Engineer: How does an antibody grip a surface that mixes acidic and basic side chains with exposed loop backbone? That is the problem at this site on a heavy metal transport/detoxification protein from the Terrabacteria group.

The target sequence is MKKTIIIEGMSCGHCEKRVKKALEDFAEIESAEVSADNDQAVIDLNKAAEEDKLAAAIEAVGYKFIKIV

The starting antibody Fv is VH: QVQLVQSGGEVKKPGASVKVSCKASGYGSNIQGVSWVRQAPGQGLEWMGWIDTVVDESKYAQKVQGRVSMTIDTHTSTANMELRSLRSDDTAVYYCAKPADAGRLNPELIGKIVWGQGTTVTVSS VL: DVVMTQSPLSLPVTLGQPASISCRSSQSIQGKYGISYLSWFQQRPGQSPRRLIYKLSNRVSGVPDRFSGSGSGTDFTLKISRVEAEDVGVYYCMQDLQLPYTFGGGTKVEIK

The two are predicted to dock like this:
């Protein structure tokens, strides 16, 4: 199941690695494709993940979680 | 809200080493990635390197590659930069800088960089 | 490494008039989907630098809207629509697409 997280603040080329690491540490996430260009991460979930925990993980590495679409 | 407070200025002889510290302070402070930037007297900004504990990476500018080490102690929220084999052209103000910690409660911090006050290192014979 | 070249080195301006600073990269600083990773910094006399603009044209909150960034290809411009006394200082472009990040040489803005 794929979902898209909208993220602000990825102003640098290496920001993608930081967000990818934070998201892929979740057991519920098989993979994350992060794009600083598009202000988003596309996550592939193997089971439901709590939105508040995803937001906290992104904010912990310094970026702003906006929403999941 | 978060401040970066650097160690005091130093005078060194050529061939010595210098260690500049940079401590994040303020409520909720966090230091996981830091850039070091220096500025020789009357000159422009020079990016020296970056260290990131989230992905366990560091990268240094070619001019200082092999002479510089950067560390972060996340427990004390302190970054350190050590520059070895000092030369007179290493005389500069050394800055640490990190992205401000933006979040849902701090949207005004998006894109903002927090800078330390600078540490003057003078290398003279 | 990506070399960033600024012009002019010195820019004397009249209060209330526009100012324009150029920056050129030695190679593309665009990400996979065409976004340019170009920041502008201001350093006022005796102060640490501050970021004005990131990702080409995004103003950091609190930066006056008289500052704007633009660019095409490897050519970038910072504009100040009406210069104020507080705008005196040195302005730097920086690419932050790929490590090691690199600054331009700086442009000193002075009031004539």
């Amino acid at each position: 199941m794929k979902k898209t997280i909208i993220i602000e603040g990825m102003s640098c080329g290496h920001c993608e690695k930081r967000v990818k690491k934070a998201l892929e540490d979740f057991a519920e996430i098989e993979s994350a494709e992060v794009s600083a260009d598009n202000d988003q991460a596309v996550i592939d979930l193997n089971k439901a993940a709590e939105e508040d925990k995803l937001a906290a993980a992104i904010e912990a590495v310094g970026y702003k979680f906006i929403k999941i679409v | 809200q978060v401040q970066l407070v650097q160690s005091g200025g130093e005078v060194k002889k050529p061939g010595a080493s210098v260690k500049v510290s940079c401590k994040a302070s303020g409520y909720g402070s966090n230091i996981q990635g830091v850039s070091w930037v220096r500025q020789a007297p009357g000159q422009g900004l020079e990016w020296m390197g970056w260290i990131d504990t989230v992905v366990d990476e560091s990268k240094y500018a070619q001019k200082v590659q092999g002479r510089v080490s950067m560390t972060i102690d996340t427990h004390t929220s302190t970054a350190n930069m050590e520059l070895r084999s000092l030369r007179s052209d290493d005389t500069a103000v050394y800055y640490c800088a990190k992205p401000a910690d933006a979040g849902r409660l701090n949207p005004e911090l998006i894109g903002k960089i927090v800078w330390g006050q600078g540490t003057t290192v003078t290398v003279s014979s | 490494d990506v070399v960033m070249t600024q012009s002019p080195l010195s820019l004397p301006v009249t209060l209330g008039q526009p100012a324009s600073i150029s920056c050129r990269s030695s190679q593309s600083i665009q990400g996979k989907y065409g976004i340019s990773y170009l920041s502008w910094f201001q350093q006022r006399p005796g102060q640490s630098p501050r970021r004005l603009i990131y990702k080409l044209s995004n103003r950091v909150s609190g930066v006056p809207d008289r500052f704007s960034g633009s660019g095409s290809g490897t050519d970038f411009t910072l504009k100040i629509s009406r210069v104020e006394a507080e705008d005196v200082g040195v302005y730097y472009c920086m690419q932050d697409l790929q490590l090691p990040y690199t600054f331009g040489g700086g442009t000193k803005v002075e009031i004539k």

Analyst: Polar groups that give up water need suitably placed partners in return. All structures and binding outcomes here are computed predictions, and none comes from an assay. Numbering runs sequentially along each chain, not by an antibody scheme.

Engineer: The first trial is light-chain G34→N + Y37→Q. What happens?

Analyst: Both original residues hydrogen-bond to target D37, and the tyrosine lies against target S11, C12, A36 and D37. The result is a large predicted loss, so the start remains the running best. Asparagine only grazes target D37, while glutamine bonds to it but lacks the ring's packing. Either edit could be responsible.

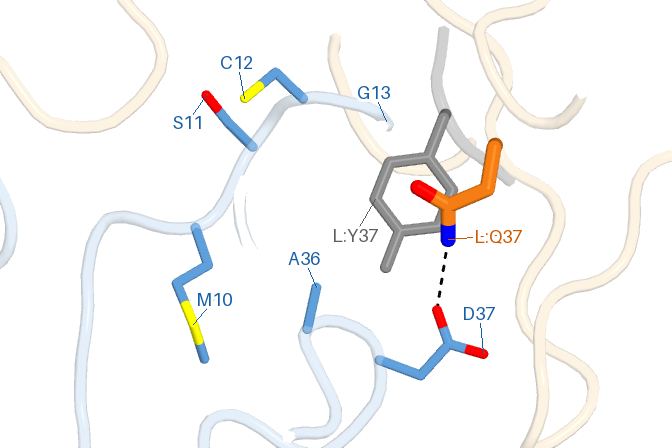
Light-chain Y37→Q near target S11, C12, A36 and D37, with the old side chain gray, the new one orange and target residues blue. Each close-up shows one of several predicted models, with close polar atoms joined by dashes; the text goes by what most predictions agree on, which may be fewer bonds.

Engineer: What about heavy-chain D101→Q + light-chain Y101→E?

Analyst: The aspartate has no steady contact, and the tyrosine only brushes target C12, G13 and H14. The pair is favored by the calculation and becomes the running best. Glutamine hydrogen-bonds to the target A60 backbone and rests on G62, while glutamate bonds to target H14. Better polar pairing plausibly helps, though the credit cannot be divided.

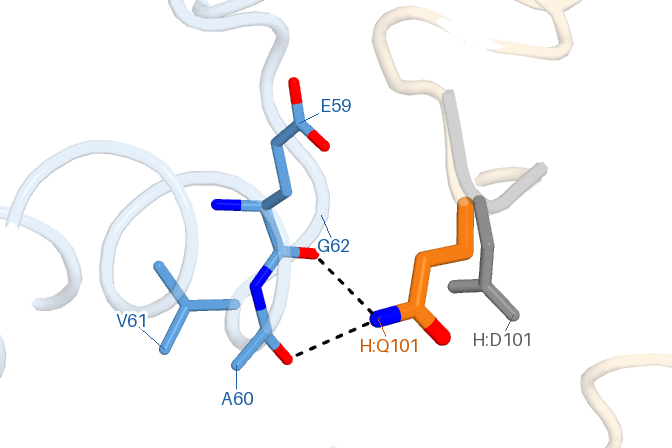
Heavy-chain D101→Q beside target E59, A60, V61 and G62.

Engineer: And heavy-chain G103→S?

Analyst: The glycine scarcely reaches target E59 and K64. This is a predicted gain, and it carries forward. Serine sits against target E59, and neighbouring heavy-chain R104 adds contact with target K64. A small side chain seems to improve the loop's fit.

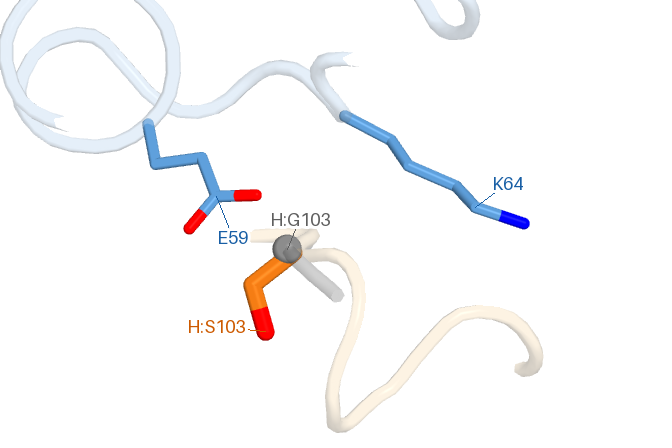
Heavy-chain G103→S with target E59 and K64.

Engineer: Next door, what does heavy-chain A102→K do?

Analyst: The alanine makes a backbone-to-backbone hydrogen bond with target G62. The edit is strongly disfavored by the calculation. Lysine contacts target Y63 and K64, but that bond disappears, as do heavy-chain Q101's bonds to the target backbone and heavy-chain S103's packing. The long side chain probably displaces the loop.

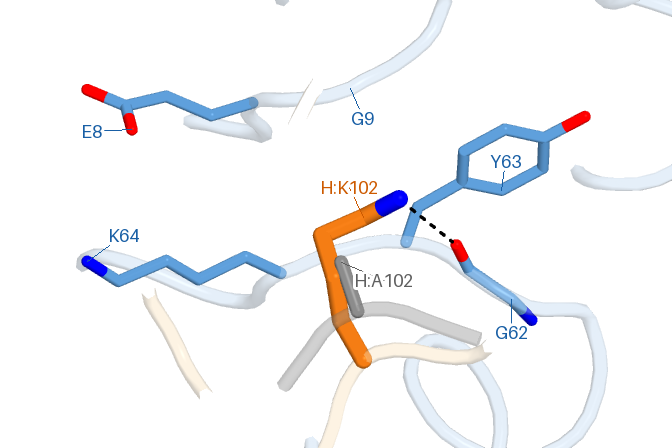
Heavy-chain A102→K near target G62, Y63 and K64.

Engineer: How does heavy-chain V55→I + A102→P fare?

Analyst: The valine rests on target K17 and R18, and the alanine bonds to target G62. A predicted loss follows. Isoleucine keeps the valine's contacts, while proline touches target G62, Y63 and K64 without the backbone bond. Proline has no amide hydrogen to donate, making it the likelier cause.

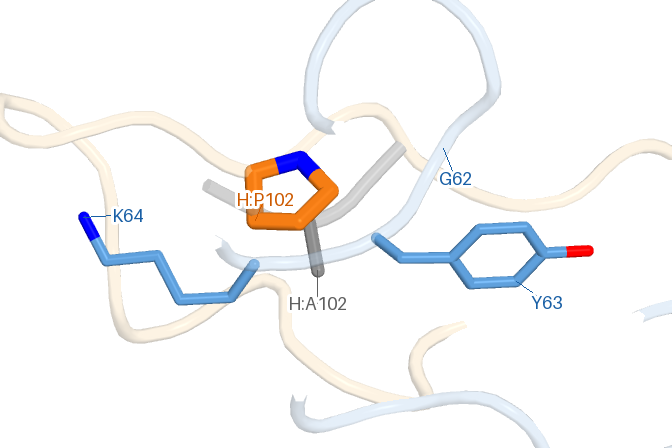
Heavy-chain A102→P with target G62, Y63 and K64.

Engineer: What comes of light-chain Y33→D + I35→N?

Analyst: Both old residues touch target D37 and bond to it through their backbones, and the tyrosine also meets target N38. The predicted loss is large. The new aspartate puts negative charge near target D37, while asparagine bonds to that residue's backbone but loses isoleucine's contacts. Repulsion and poorer fit may both contribute.

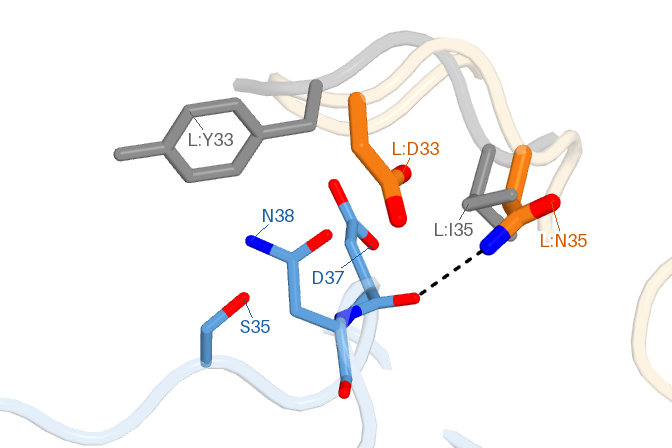
Light-chain Y33→D + I35→N beside target S35, D37 and N38.

Engineer: And heavy-chain S58→T?

Analyst: The serine has no lasting contact with the target. The prediction is essentially unchanged, so serine stays. Threonine finds no partner either, which presumably explains the indifference.

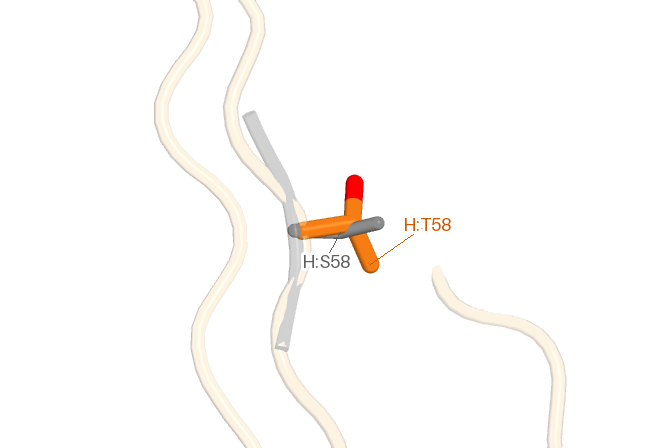
Heavy-chain S58→T, with no target residue close enough to be drawn.

Engineer: What about light-chain Y33→E + E101→D?

Analyst: The tyrosine lies against target D37 and N38, and in the running best the glutamate only skims target H14. The calculation has no real preference, and neither edit is kept. The new glutamate retains the backbone bond to target D37, and aspartate bonds to target H14. That may offset losses such as light-chain K32's bond to target D37.

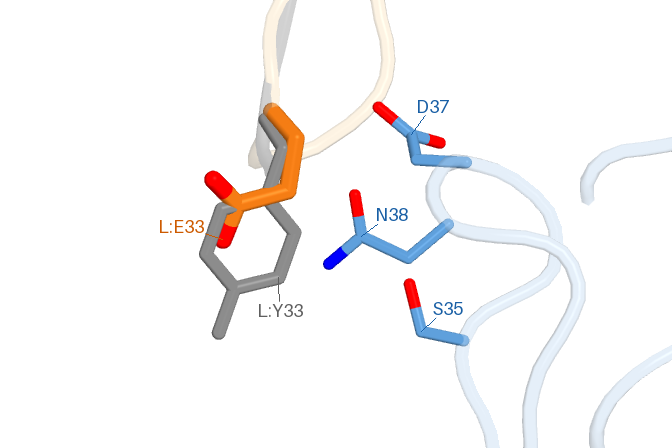
Light-chain Y33→E near target S35, D37 and N38.

Engineer: Next is heavy-chain P107→T + light-chain I35→R. How does it compare?

Analyst: The proline leans on target K64, and the isoleucine on target D37. This pair is disfavored by the calculation. Both contacts survive, and arginine adds a bond to the target D37 backbone, although heavy-chain R104 leaves target K64. The contacts do not clearly explain the loss.

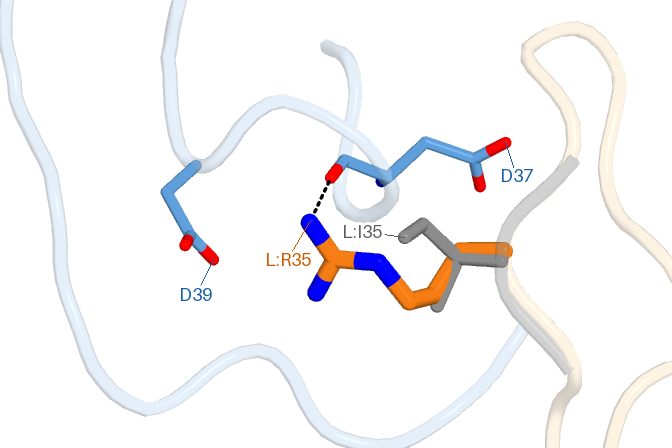
Light-chain I35→R with target D37 and D39.

Engineer: What does light-chain N58→K do?

Analyst: The asparagine has no consistent target partner. Predicted binding stays about level, and the edit is dropped. Lysine does form a salt bridge with target D39, but such a pair may barely repay the cost of shedding water, and light-chain K55 already serves that carboxylate.

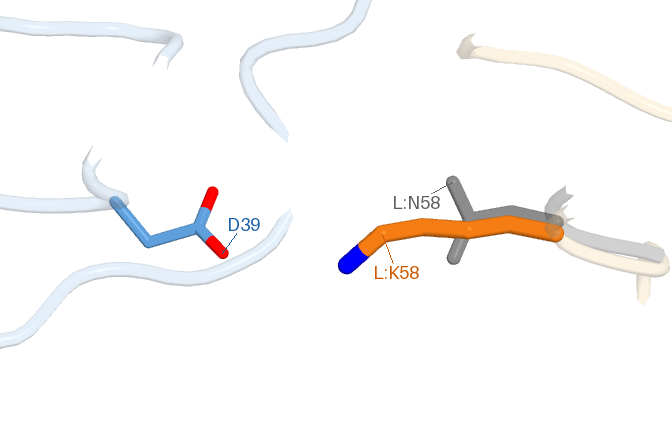
Light-chain N58→K beside target D39.

Engineer: And light-chain Y33→K + I35→M?

Analyst: Both originals hold target D37 through backbone bonds and packing, with the tyrosine also reaching target N38. There is no clear predicted change, so the running best stands. The replacements preserve these contacts, suggesting that backbone placement matters more here than the exact side chains.

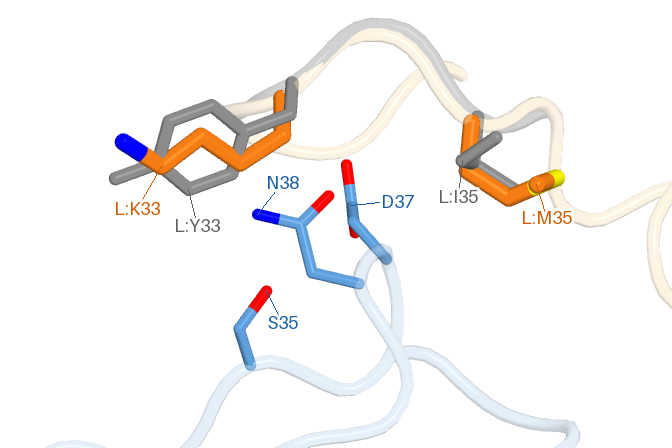
Light-chain Y33→K + I35→M near target S35, D37 and N38.

Engineer: How about light-chain I35→N + Y37→K?

Analyst: Both old residues bond to target D37, and the tyrosine also covers target S11, C12, G13 and A36. The pair brings a large predicted loss. Lysine makes a salt bridge with target D37, but the ring's packing vanishes, and the backbones of light-chain K32 and G34 release that aspartate. One charge pair apparently cannot replace this network, though asparagine may share the blame.

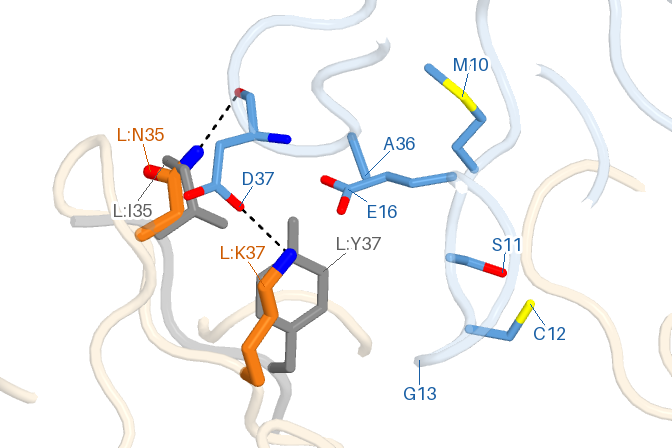
Light-chain I35→N + Y37→K with target S11, C12, A36 and D37.

Engineer: What happens with heavy-chain G33→E + P99→H?

Analyst: Neither original steadily touches the target. The outcome is a predicted gain, and both edits join the running best. Glutamate only grazes target R18, and histidine target S11. Charge attraction or altered loop shape could contribute, but such faint contacts leave the gain unexplained.

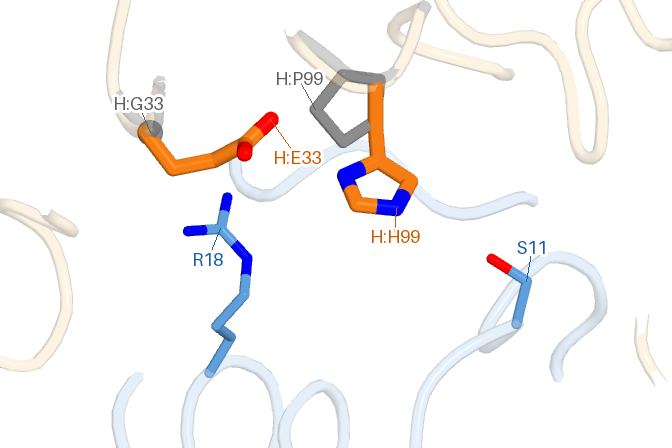
Heavy-chain G33→E + P99→H with target S11 and R18.

Engineer: And heavy-chain V55→I + light-chain L99→H?

Analyst: The valine meets target K17 and R18, and the leucine meets target H14. The calculation rates this about even, and neither edit carries forward. The packing persists and histidine adds a hydrogen bond to target H14, which may merely replace a bond to water.

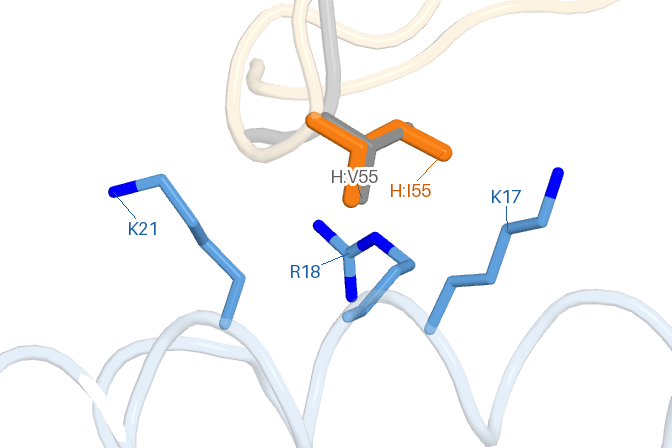
Heavy-chain V55→I near target K17, R18 and K21.

Engineer: What of heavy-chain D52→K + light-chain Y37→D?

Analyst: The aspartate forms a salt bridge with target R18, while the tyrosine spans target S11 through G13, A36 and D37. The calculation strongly disfavors the pair. The antibody adopts a different pose, with lysine lacking a steady partner and the new aspartate pairing with target K64. Reversing a charge and removing the ring probably undermine separate anchors.

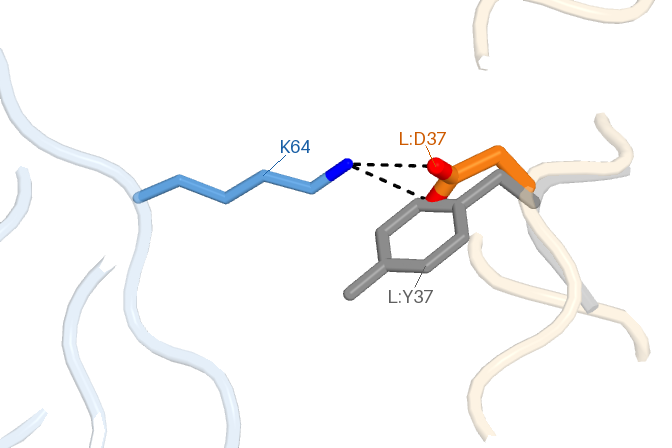
Light-chain Y37→D with target K64, the old binder laid onto the new pose.

Engineer: How does heavy-chain Q32→Y + light-chain Y33→E turn out?

Analyst: The glutamine hydrogen-bonds to target R18 and the A60 backbone, and the light-chain tyrosine touches target D37 and N38. It is a predicted loss. The new tyrosine only brushes target A60, whereas glutamate keeps its position's contacts. Since that glutamate is tolerated in an earlier pairing, losing the glutamine's bonds is the likelier cause.

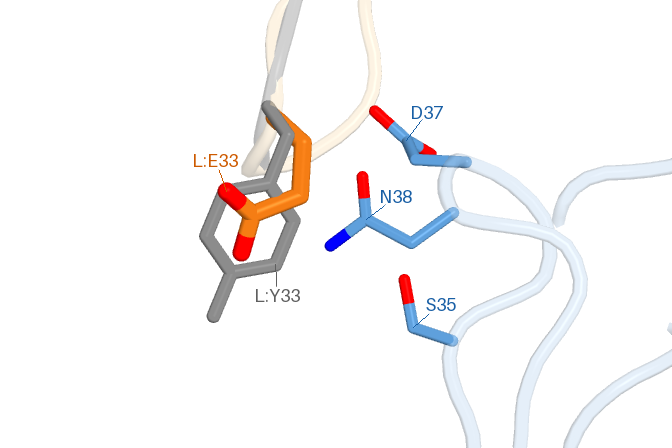
Light-chain Y33→E beside target S35, D37 and N38.

Engineer: What about light-chain Y33→H alone?

Analyst: The tyrosine rests on target D37 and N38, with its backbone bonded to the former. The prediction hardly moves, and tyrosine stays. Histidine reproduces those contacts, so the tyrosine itself appears dispensable.

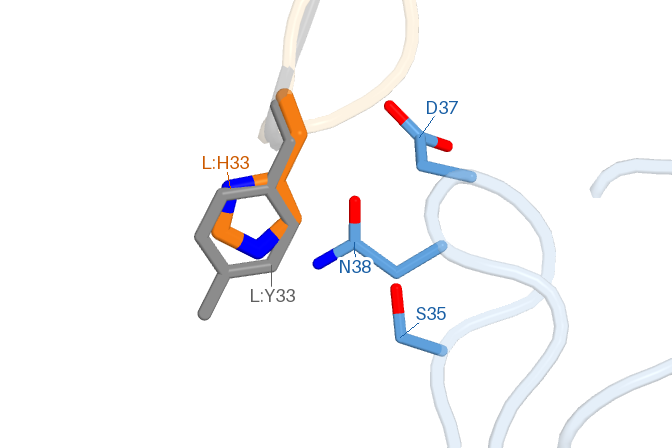
Light-chain Y33→H with target S35, D37 and N38.

Engineer: And heavy-chain S103→I + light-chain L97→F?

Analyst: The serine sits against target E59, and the leucine skims target G13 and H14. These edits are disfavored by the calculation. Phenylalanine remains just as peripheral, isoleucine has no steady contact, and heavy-chain R104 loses its backbone bond to target E59. The branched isoleucine may disturb the loop, though its effect is not isolated.

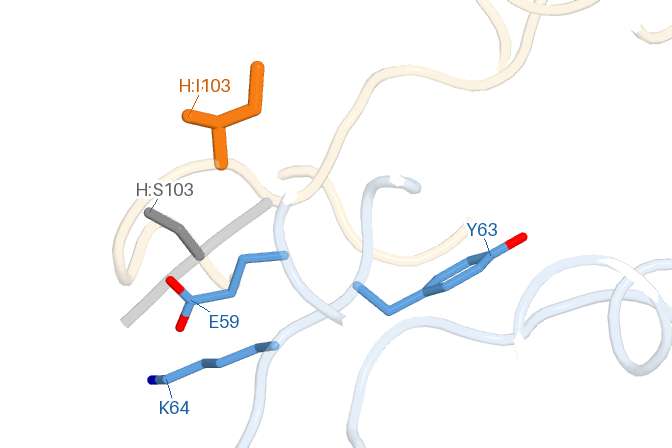
Heavy-chain S103→I near target E59, Y63 and K64.

Engineer: Which design is best overall?

Analyst: It carries heavy-chain G33→E + P99→H + D101→Q + G103→S and light-chain Y101→E. Together they give a large predicted gain over the start, with a confidently modelled interface.

Its sequence is VH: QVQLVQSGGEVKKPGASVKVSCKASGYGSNIQEVSWVRQAPGQGLEWMGWIDTVVDESKYAQKVQGRVSMTIDTHTSTANMELRSLRSDDTAVYYCAKHAQASRLNPELIGKIVWGQGTTVTVSS VL: DVVMTQSPLSLPVTLGQPASISCRSSQSIQGKYGISYLSWFQQRPGQSPRRLIYKLSNRVSGVPDRFSGSGSGTDFTLKISRVEAEDVGVYYCMQDLQLPETFGGGTKVEIK

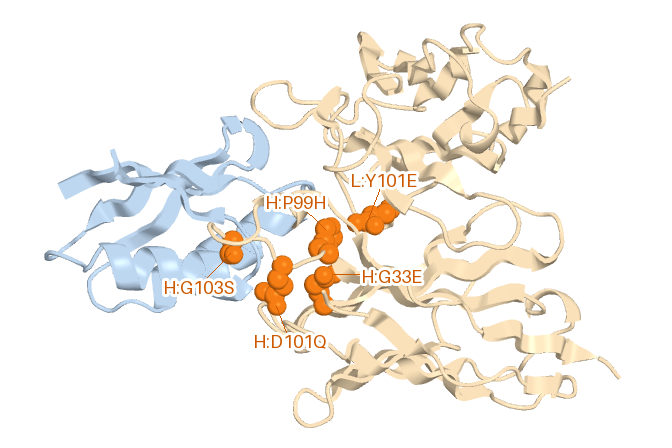
The whole final complex, with the target pale blue, the binder pale orange and side chains that differ from the start as orange spheres.

Engineer: So what does this target want from a binder?

Analyst: The predictions favor cradling target D37 with the backbone of light-chain residues 32 to 35, beside a light-chain Y37 that supplies both a broad ring and hydrogen bonds. Every replacement of that tyrosine accompanies a large predicted loss, though always with a second edit. Light-chain position 33 is more permissive.

Along target E59 to G62, they favor a close-fitting heavy-chain loop, with hydrogen-bonding Q101, small A102 and S103, and R104 pairing with target E59. Target K17 and R18 are met by acidic heavy-chain E57 and D52 and polar Q32, and target H14 by light-chain E101. Heavy-chain E33 and H99 are favored together, for unclear reasons.

The predictions argue against lysine at heavy-chain 102. On paired evidence, they also discourage proline there, isoleucine at heavy-chain 103, tyrosine at heavy-chain 32, positive charge at heavy-chain 52, and light-chain aspartate at 33 or asparagine at 35. They favor preserving backbone bonds and close packing over trading them for a new salt bridge.